# Nanobody variants against SsrA-binding protein

Target, SsrA-binding protein: MSIIQNRKAFHDYFIEEKLEAGLVLEGWEVKAIRAGRVQLKESYVDWKNGAFWLIGCHITPLQSASTHVKPDPVRPRKLLMSQAEINRFIGKVERAGYTMMALDLHYTKGNVKAEVGLAKGKKLHDKRDTEKDREWQREKQRVMKNQRGAA

Starting nanobody, numbered sequentially along the chain: AVQLQASGGGFVQPGGSLRLSCAASGFTSDIRFMGWFRQAPGKEREFVSAISLSAGSTYYADSVKGRFTISRDNSKNTVYLQMNSLRAEDTATYYCAAAHLLANFHEHQVHYWGQGTQVTVSS

Predicted starting complex, target first:
């Protein structure tokens, strides 16, 4: 059962391969997702410590979650993939120029899962779509600058 | 800490060449890409070129393809950008970049930036 779809990914990219990944969630996040308080449109996939991570997926806490240690709506969330899946995807990103994206969140037997895709941009043959995408990316980058900590 | 030191900028006439260098230190195994972005006055920072540190695959913005070549010297942990057939439109501050993943070749994926080096192409 679908929770949310990353519509911009399908608009801007040709999706060549997909797989279902688990997602490491806290209890307050599961409750918030069940209440529909999740946004995927500003998210991207990053690599750290031998794993892929979903970054910038905003989950808004329920009021009941306010009694917990301060929840972070945009905390990084680990994607759970087999080592074989990880190796295949990272190799294609590094060798064949694919971009890795979260395509949707959905339920499988009551558990929140992510569909993760390998994509190539449809790009550059339609300048109008490219310019609108640049405007959207500039706005996204402005929001995301405040999430970069000291390195 | 990761440090990136860029050099090689300068003044050049149209049609000329420059070679940028970026020396890196403090890298972790999480850093898998190095590359270059540039920013002209009044414009957004834009992707120029990148190289995968493990696979050696190279990537170029359409505006520089065929004129610029990115390469790497593993013995010196240094990335180079050979810029040939320079045009006035190439005038910008050029930034060395390092990233875990460089998905969509956007600056929001860059984890570490070097200081800029100025490239000016003028008569």
């Amino acid at each position: 059962m679908s929770i949310i779809q990353n519509r911009k990914a399908f608009h801007d990219y040709f999706i060549e391969e997909k797989l279902e990944a688990g997602l490491v969630l806290e209890g307050w996040e599961v409750k918030a997702i069940r209440a529909g308080r999740v946004q995927l449109k500003e998210s991207y996939v990053d690599w750290k410590n031998g794993a892929f991570w979903l970054i910038g997926c905003h989950i808004t806490p329920l009021q009941s979650a306010s009694t917990h240690v301060k929840p972070d709506p945009v905390r990084p969330r680990k994607l759970l993939m087999s080592q074989a899946e990880i190796n295949r995807f990272i190799g294609k990103v590094e060798r064949a120029g694919y971009t890795m994206m979260a395509l949707d969140l959905h339920y499988t037997k009551g558990n929140v899962k992510a569909e993760v895709g390998l994509a190539k941009g449809k790009k550059l043959h339609d300048k109008r779509d490219t310019e609108k995408d640049r405007e959207w990316q500039r706005e996204k980058q402005r929001v995301m600058k405040n999430q970069r900590g000291a390195a | 800490a990761v440090q990136l030191q860029a050099s090689g900028g300068g003044f050049v006439q149209p049609g000329g060449s420059l070679r940028l260098s970026c020396a890196a230190s403090g890298f972790t195994s999480d850093i898998r890409f190095m590359g270059w972005f540039r920013q002209a006055p009044g414009k957004e920072r834009e992707f120029v070129s990148a190289i995968s540190l493990s696979a050696g695959s190279t990537y170029y913005a359409d505006s520089v393809k065929g004129r610029f070549t990115i390469s790497r010297d593993n013995s010196k942990n240094t990335v180079y950008l050979q810029m040939n057939s320079l045009r006035a439109e190439d005038t910008a501050t050029y930034y060395c970049a390092a990233a875990h993943l460089l998905a969509n070749f956007h600056e929001h994926q860059v984890h570490y930036w070097g200081q800029g080096t100025q490239v000016t192409v003028s008569s």

All structures and outcomes here were predicted by computation, and none was measured.

## Loop contacts around target E94, Y44 and T99

The first design, R32V/H108E/Q109F, scored below the start. Binder R32 had lain against target W47 and I90 and formed a salt bridge with E94, which valine cannot do. Binder Q109 had touched target Y44, while H108 had no stable partner. The variant could not be placed reliably, and no single substitution could be blamed.

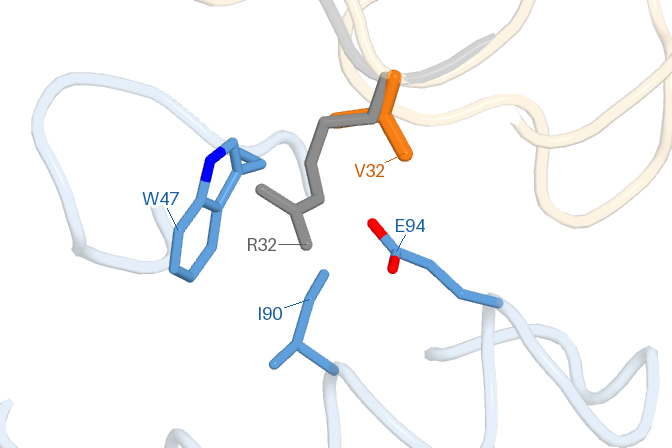
R32V overlaid on the earlier pose, with the old side chain gray, the new one orange, and target W47, I90 and E94 blue. Dashes in these pictures mark polar contacts in a single prediction; a bond that most other predictions lack is treated as absent in the text.

A55G/N104P was predicted to be damaging relative to the start. Binder A55 in CDR2 had rested on target E94 and R95, and N104 in CDR3 had hydrogen-bonded to target Y13 and T99. Losing the methyl group, losing the amide or altering loop flexibility could each have mattered, but the new pose was uncertain.

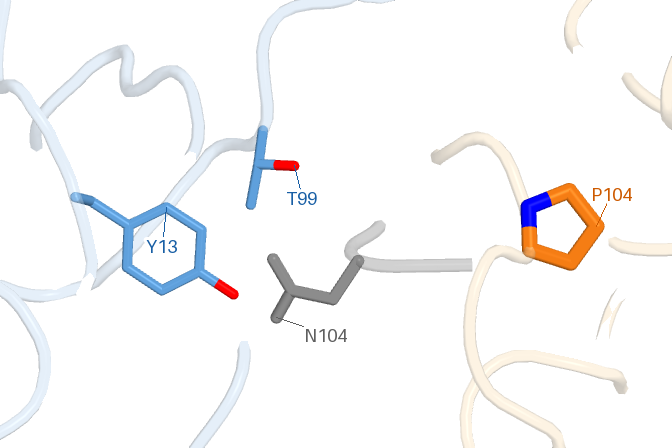
N104P overlaid on the earlier pose, beside target Y13 and T99.

S52A/Q109R scored above the start and became the best design so far. Binder position 52 still only grazed target E94, and R109 lay against target Y44 as glutamine had. In a shifted pose, binder H100 gained a hydrogen bond to target D46, while S54 lost its bond to target E94 and N104 left target Y13. These mixed changes did not clearly explain the gain.

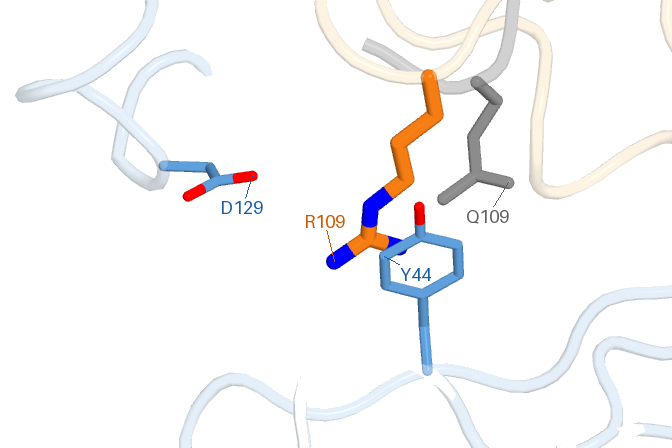
Q109R near target Y44 and D129, with the old binder overlaid on the new pose.

## The target stretch from D46 to N49

D30W/H100S scored far below the S52A/Q109R design and gave no dependable pose. Binder D30 in CDR1 had contacted target K48 and hydrogen-bonded to the N49 backbone. Binder H100 in CDR3 had leaned on target W47 and bonded to its backbone and to D46. Both substitutions thus altered contacts with the same short stretch.

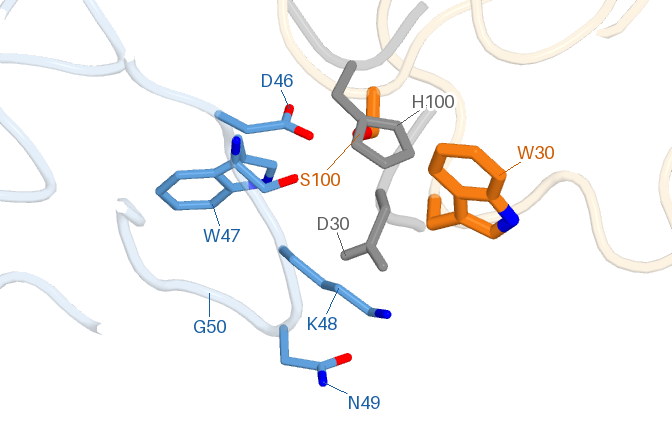
D30W/H100S overlaid on the earlier pose, along target D46 to G50.

D30W alone was predicted to be severely damaging, again with no reliable placement. The tryptophan was therefore enough to cause a large loss without H100S. A small acidic side chain probably suited the nearby target lysine and backbone better than a bulky, neutral ring.

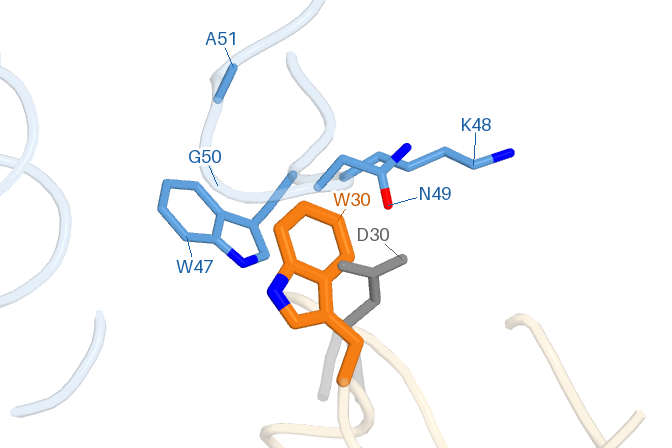
D30W overlaid on the earlier pose, along target W47 to A51.

## CDR2 and CDR3 at the target's E94 loop and Y44 strand

Y59R/L102N/R109L was predicted to be strongly advantageous and was carried forward. Binder R59 kept tyrosine's hydrogen bond to the target E94 backbone, but neither it nor N102 retained the earlier contacts with target G97. Binder L109 stayed on target Y44.

As the pose moved, binder L101 reached target V45 and V93, and A52 settled against target E94. Binder R32 lost its packing against E94, and H100 lost its bond to target D46. Better burial of L101 may have helped, though this design alone could not separate the three substitutions.

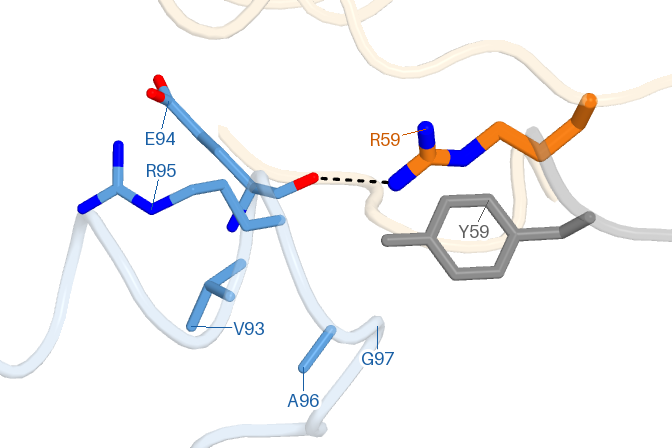
Y59R beside target V93 to G97.

With L109R, the design scored above that triple variant and replaced it as the best so far. Arginine kept the contact with target Y44 and added a hydrogen bond to the V45 backbone and a salt bridge to D46. Its long chain and charged tip plausibly served both the aromatic and the acidic neighbor, where leucine could serve only one. Binder L101 and N104 also gained hydrogen bonds to target D46 and T99, respectively, while R59 lost its bond to target E94.

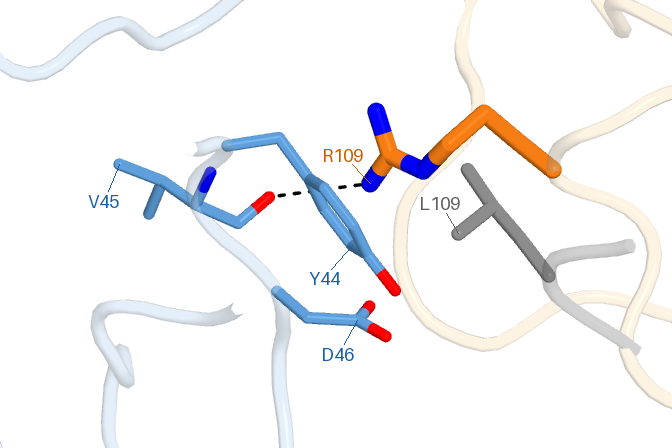
L109R beside target Y44, V45 and D46.

The CDR3 pair L101I/N104G scored far below the new best. Binder L101 had nestled among target V45, D46, W47, F52 and V93. In a shifted pose, isoleucine kept the last three and reached I90 but lost V45 and D46, and glycine at 104 gave up the hydrogen bond to target T99. Either the different branching or the missing amide could have been responsible.

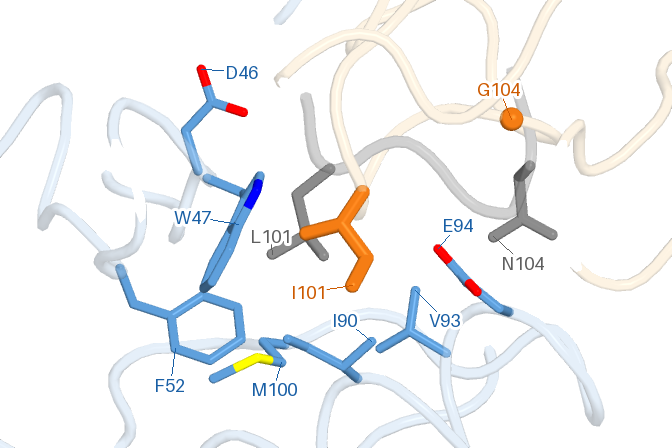
L101I/N104G with target residues including W47, F52, I90 and V93.

Restoring the CDR2 tyrosine with R59Y was predicted to be highly damaging. Arginine had no persistent contact, whereas tyrosine touched target G97 and hydrogen-bonded to the E94 and G97 backbones. However, the pose shifted: binder L101 lost target V45 and its backbone bond to D46, and A103 lost target V93. The added local contacts apparently came at the expense of CDR3's fit.

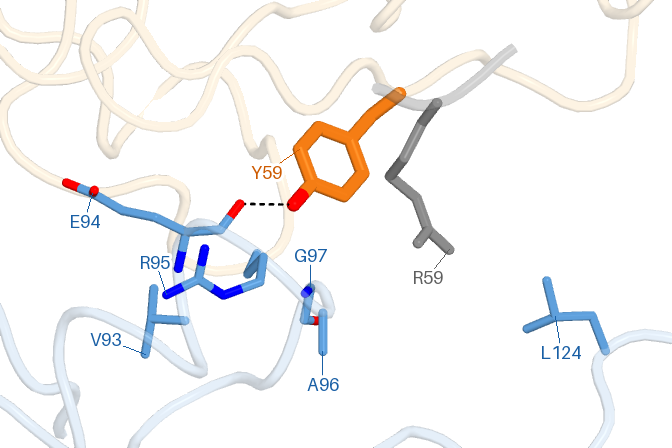
R59Y with target V93 to G97 and L124.

N102I scored far below the best design so far. Asparagine had no stable target partner, and isoleucine only brushed target V93. The neighboring residues rearranged, with binder L101 trading target V45 for I90 and E94, and H100 bonding to target D46 but no longer packing against W47. The cost was probably indirect, perhaps because a β-branched residue changed the shape of CDR3.

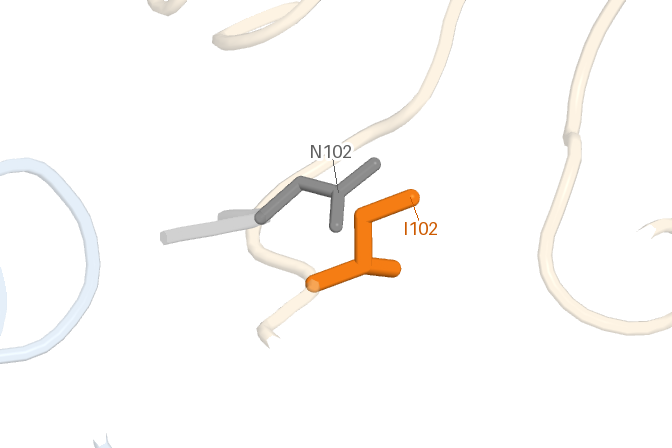
N102I, with no target residue close enough to be drawn.

## CDR1 beside target V93 and E94

F33A was predicted to be advantageous and was kept. Phenylalanine had lain against target V93 and E94, while alanine made no lasting contact. In the shifted pose, binder A103 met target T99, and N104 met target Y44 and hydrogen-bonded to the V45 backbone, although L101 lost target V45 and D46. Removing the ring may have let CDR3 settle more favorably overall.

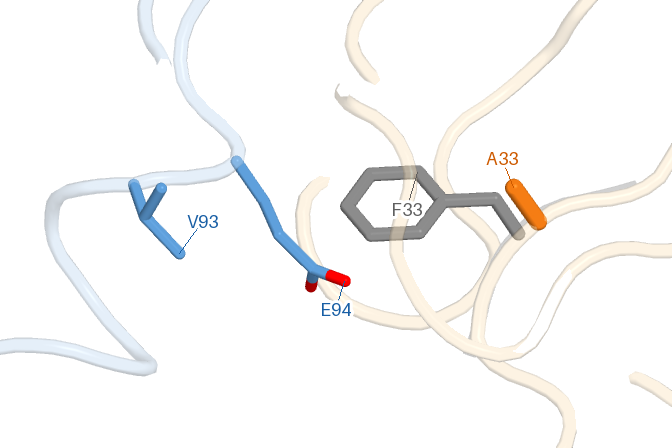
F33A beside target V93 and E94.

## CDR3 and CDR1 along target Y44 to N49 and at E94

R109W scored far below the F33A design, and its pose could not be established. Binder R109 had by then retained only its contact with target Y44, so a lost salt bridge was not an evident explanation. Glutamine, leucine and arginine had all fitted here, suggesting that the rigid indole was too bulky.

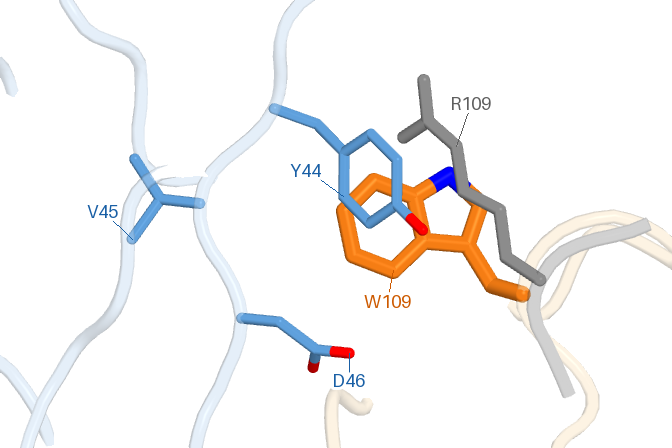
R109W overlaid on the earlier pose, beside target Y44, V45 and D46.

On its own, H100S was predicted to be damaging. Serine preserved both the packing and the backbone hydrogen bond with target W47 and added a bond to D46, which binder L101 also touched as the pose shifted. The contacts did not explain the loss, though histidine's ring may have covered W47 more fully.

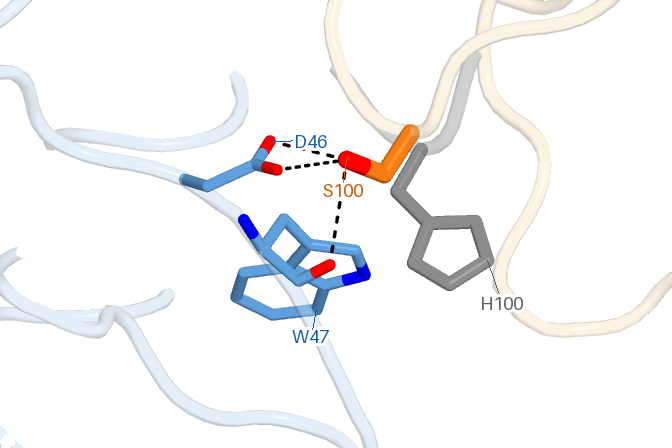
H100S near target D46 and W47, with the old binder overlaid on the new pose.

D30E/N102L scored below the best design so far. Glutamate kept the charge at binder position 30 but only skimmed target W47, K48 and N49, without aspartate's bond to the N49 backbone. Binder N102, which had come to rest on target E94, gave way to a leucine that scarcely reached it.

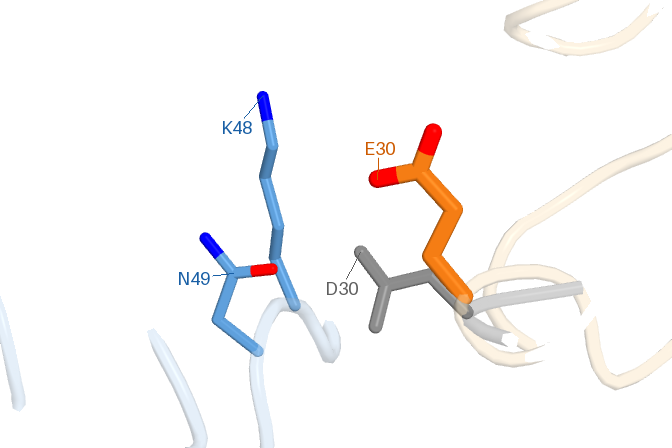
D30E near target K48 and N49, with the old binder overlaid on the new pose.

N102L alone was predicted to be tolerated, scoring about level with the best, and was not carried forward. Contact with target E94 faded at binder positions 102 and 55, while L101 gained target D46. This pointed to D30E as the likely cause of the preceding loss. It also suggested that isoleucine's problem at 102 had been shape more than hydrophobicity, although that design still carried F33.

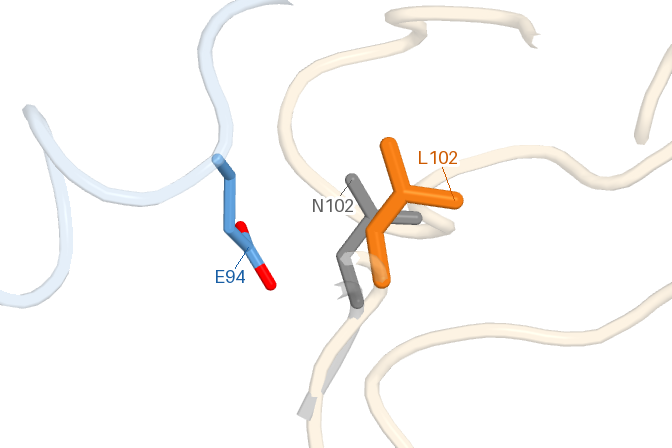
N102L near target E94, with the old binder overlaid on the new pose.

D30G scored far below the best design so far and left the pose unresolved. Glycine had no side chain to replace aspartate's contacts with target K48 and the N49 backbone. Together with the tryptophan and glutamate variants, this suggested that the site needed a carboxylate at just aspartate's reach.

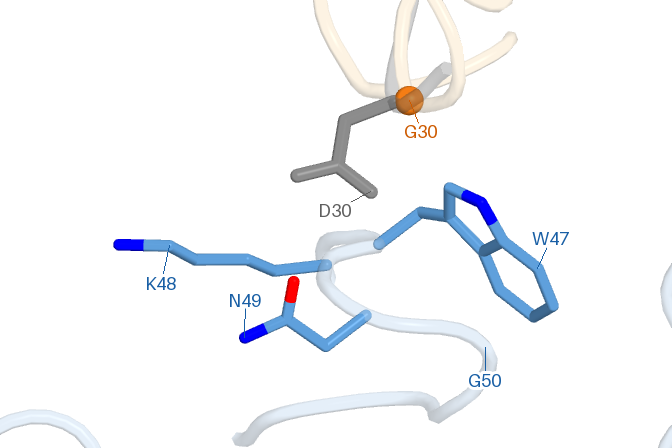
D30G overlaid on the earlier pose, along target W47 to G50.

## The interface as a whole

The best design overall carried F33A/S52A/Y59R/L102N/Q109R and scored far above the start, with a confidently predicted interface.

Its sequence: AVQLQASGGGFVQPGGSLRLSCAASGFTSDIRAMGWFRQAPGKEREFVSAIALSAGSTRYADSVKGRFTISRDNSKNTVYLQMNSLRAEDTATYYCAAAHLNANFHEHRVHYWGQGTQVTVSS

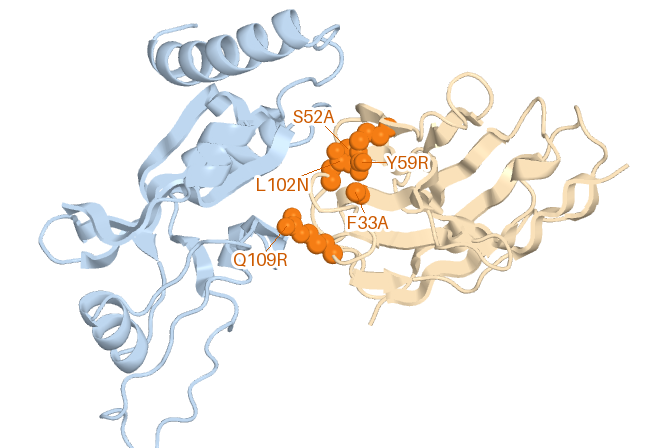
The whole final complex, with the target pale blue, the binder pale orange and side chains that differ from the start as orange spheres.

Along target Y44 to N49, the predictions favored a short acidic aspartate at binder position 30, histidine at 100 against target W47, and a long, flexible arginine at 109 against target Y44. Binder L101 supplied hydrophobic contact with target W47 and F52, N104 and H111 hydrogen-bonded to target D46, and R32 spanned target W47, I90 and E94. The case for keeping R32, L101 and N104 rested on their contacts and on combined substitutions, and H111 was never varied.

Near target V93 to G97, the predictions favored alanine over phenylalanine at binder position 33 and arginine over tyrosine at 59, even though the aromatic residues made more direct contact. Position 102 accepted asparagine or leucine. The predicted changes to avoid were replacing D30, shrinking H100 to serine, restoring Y59, and placing isoleucine at 102 or tryptophan at 109.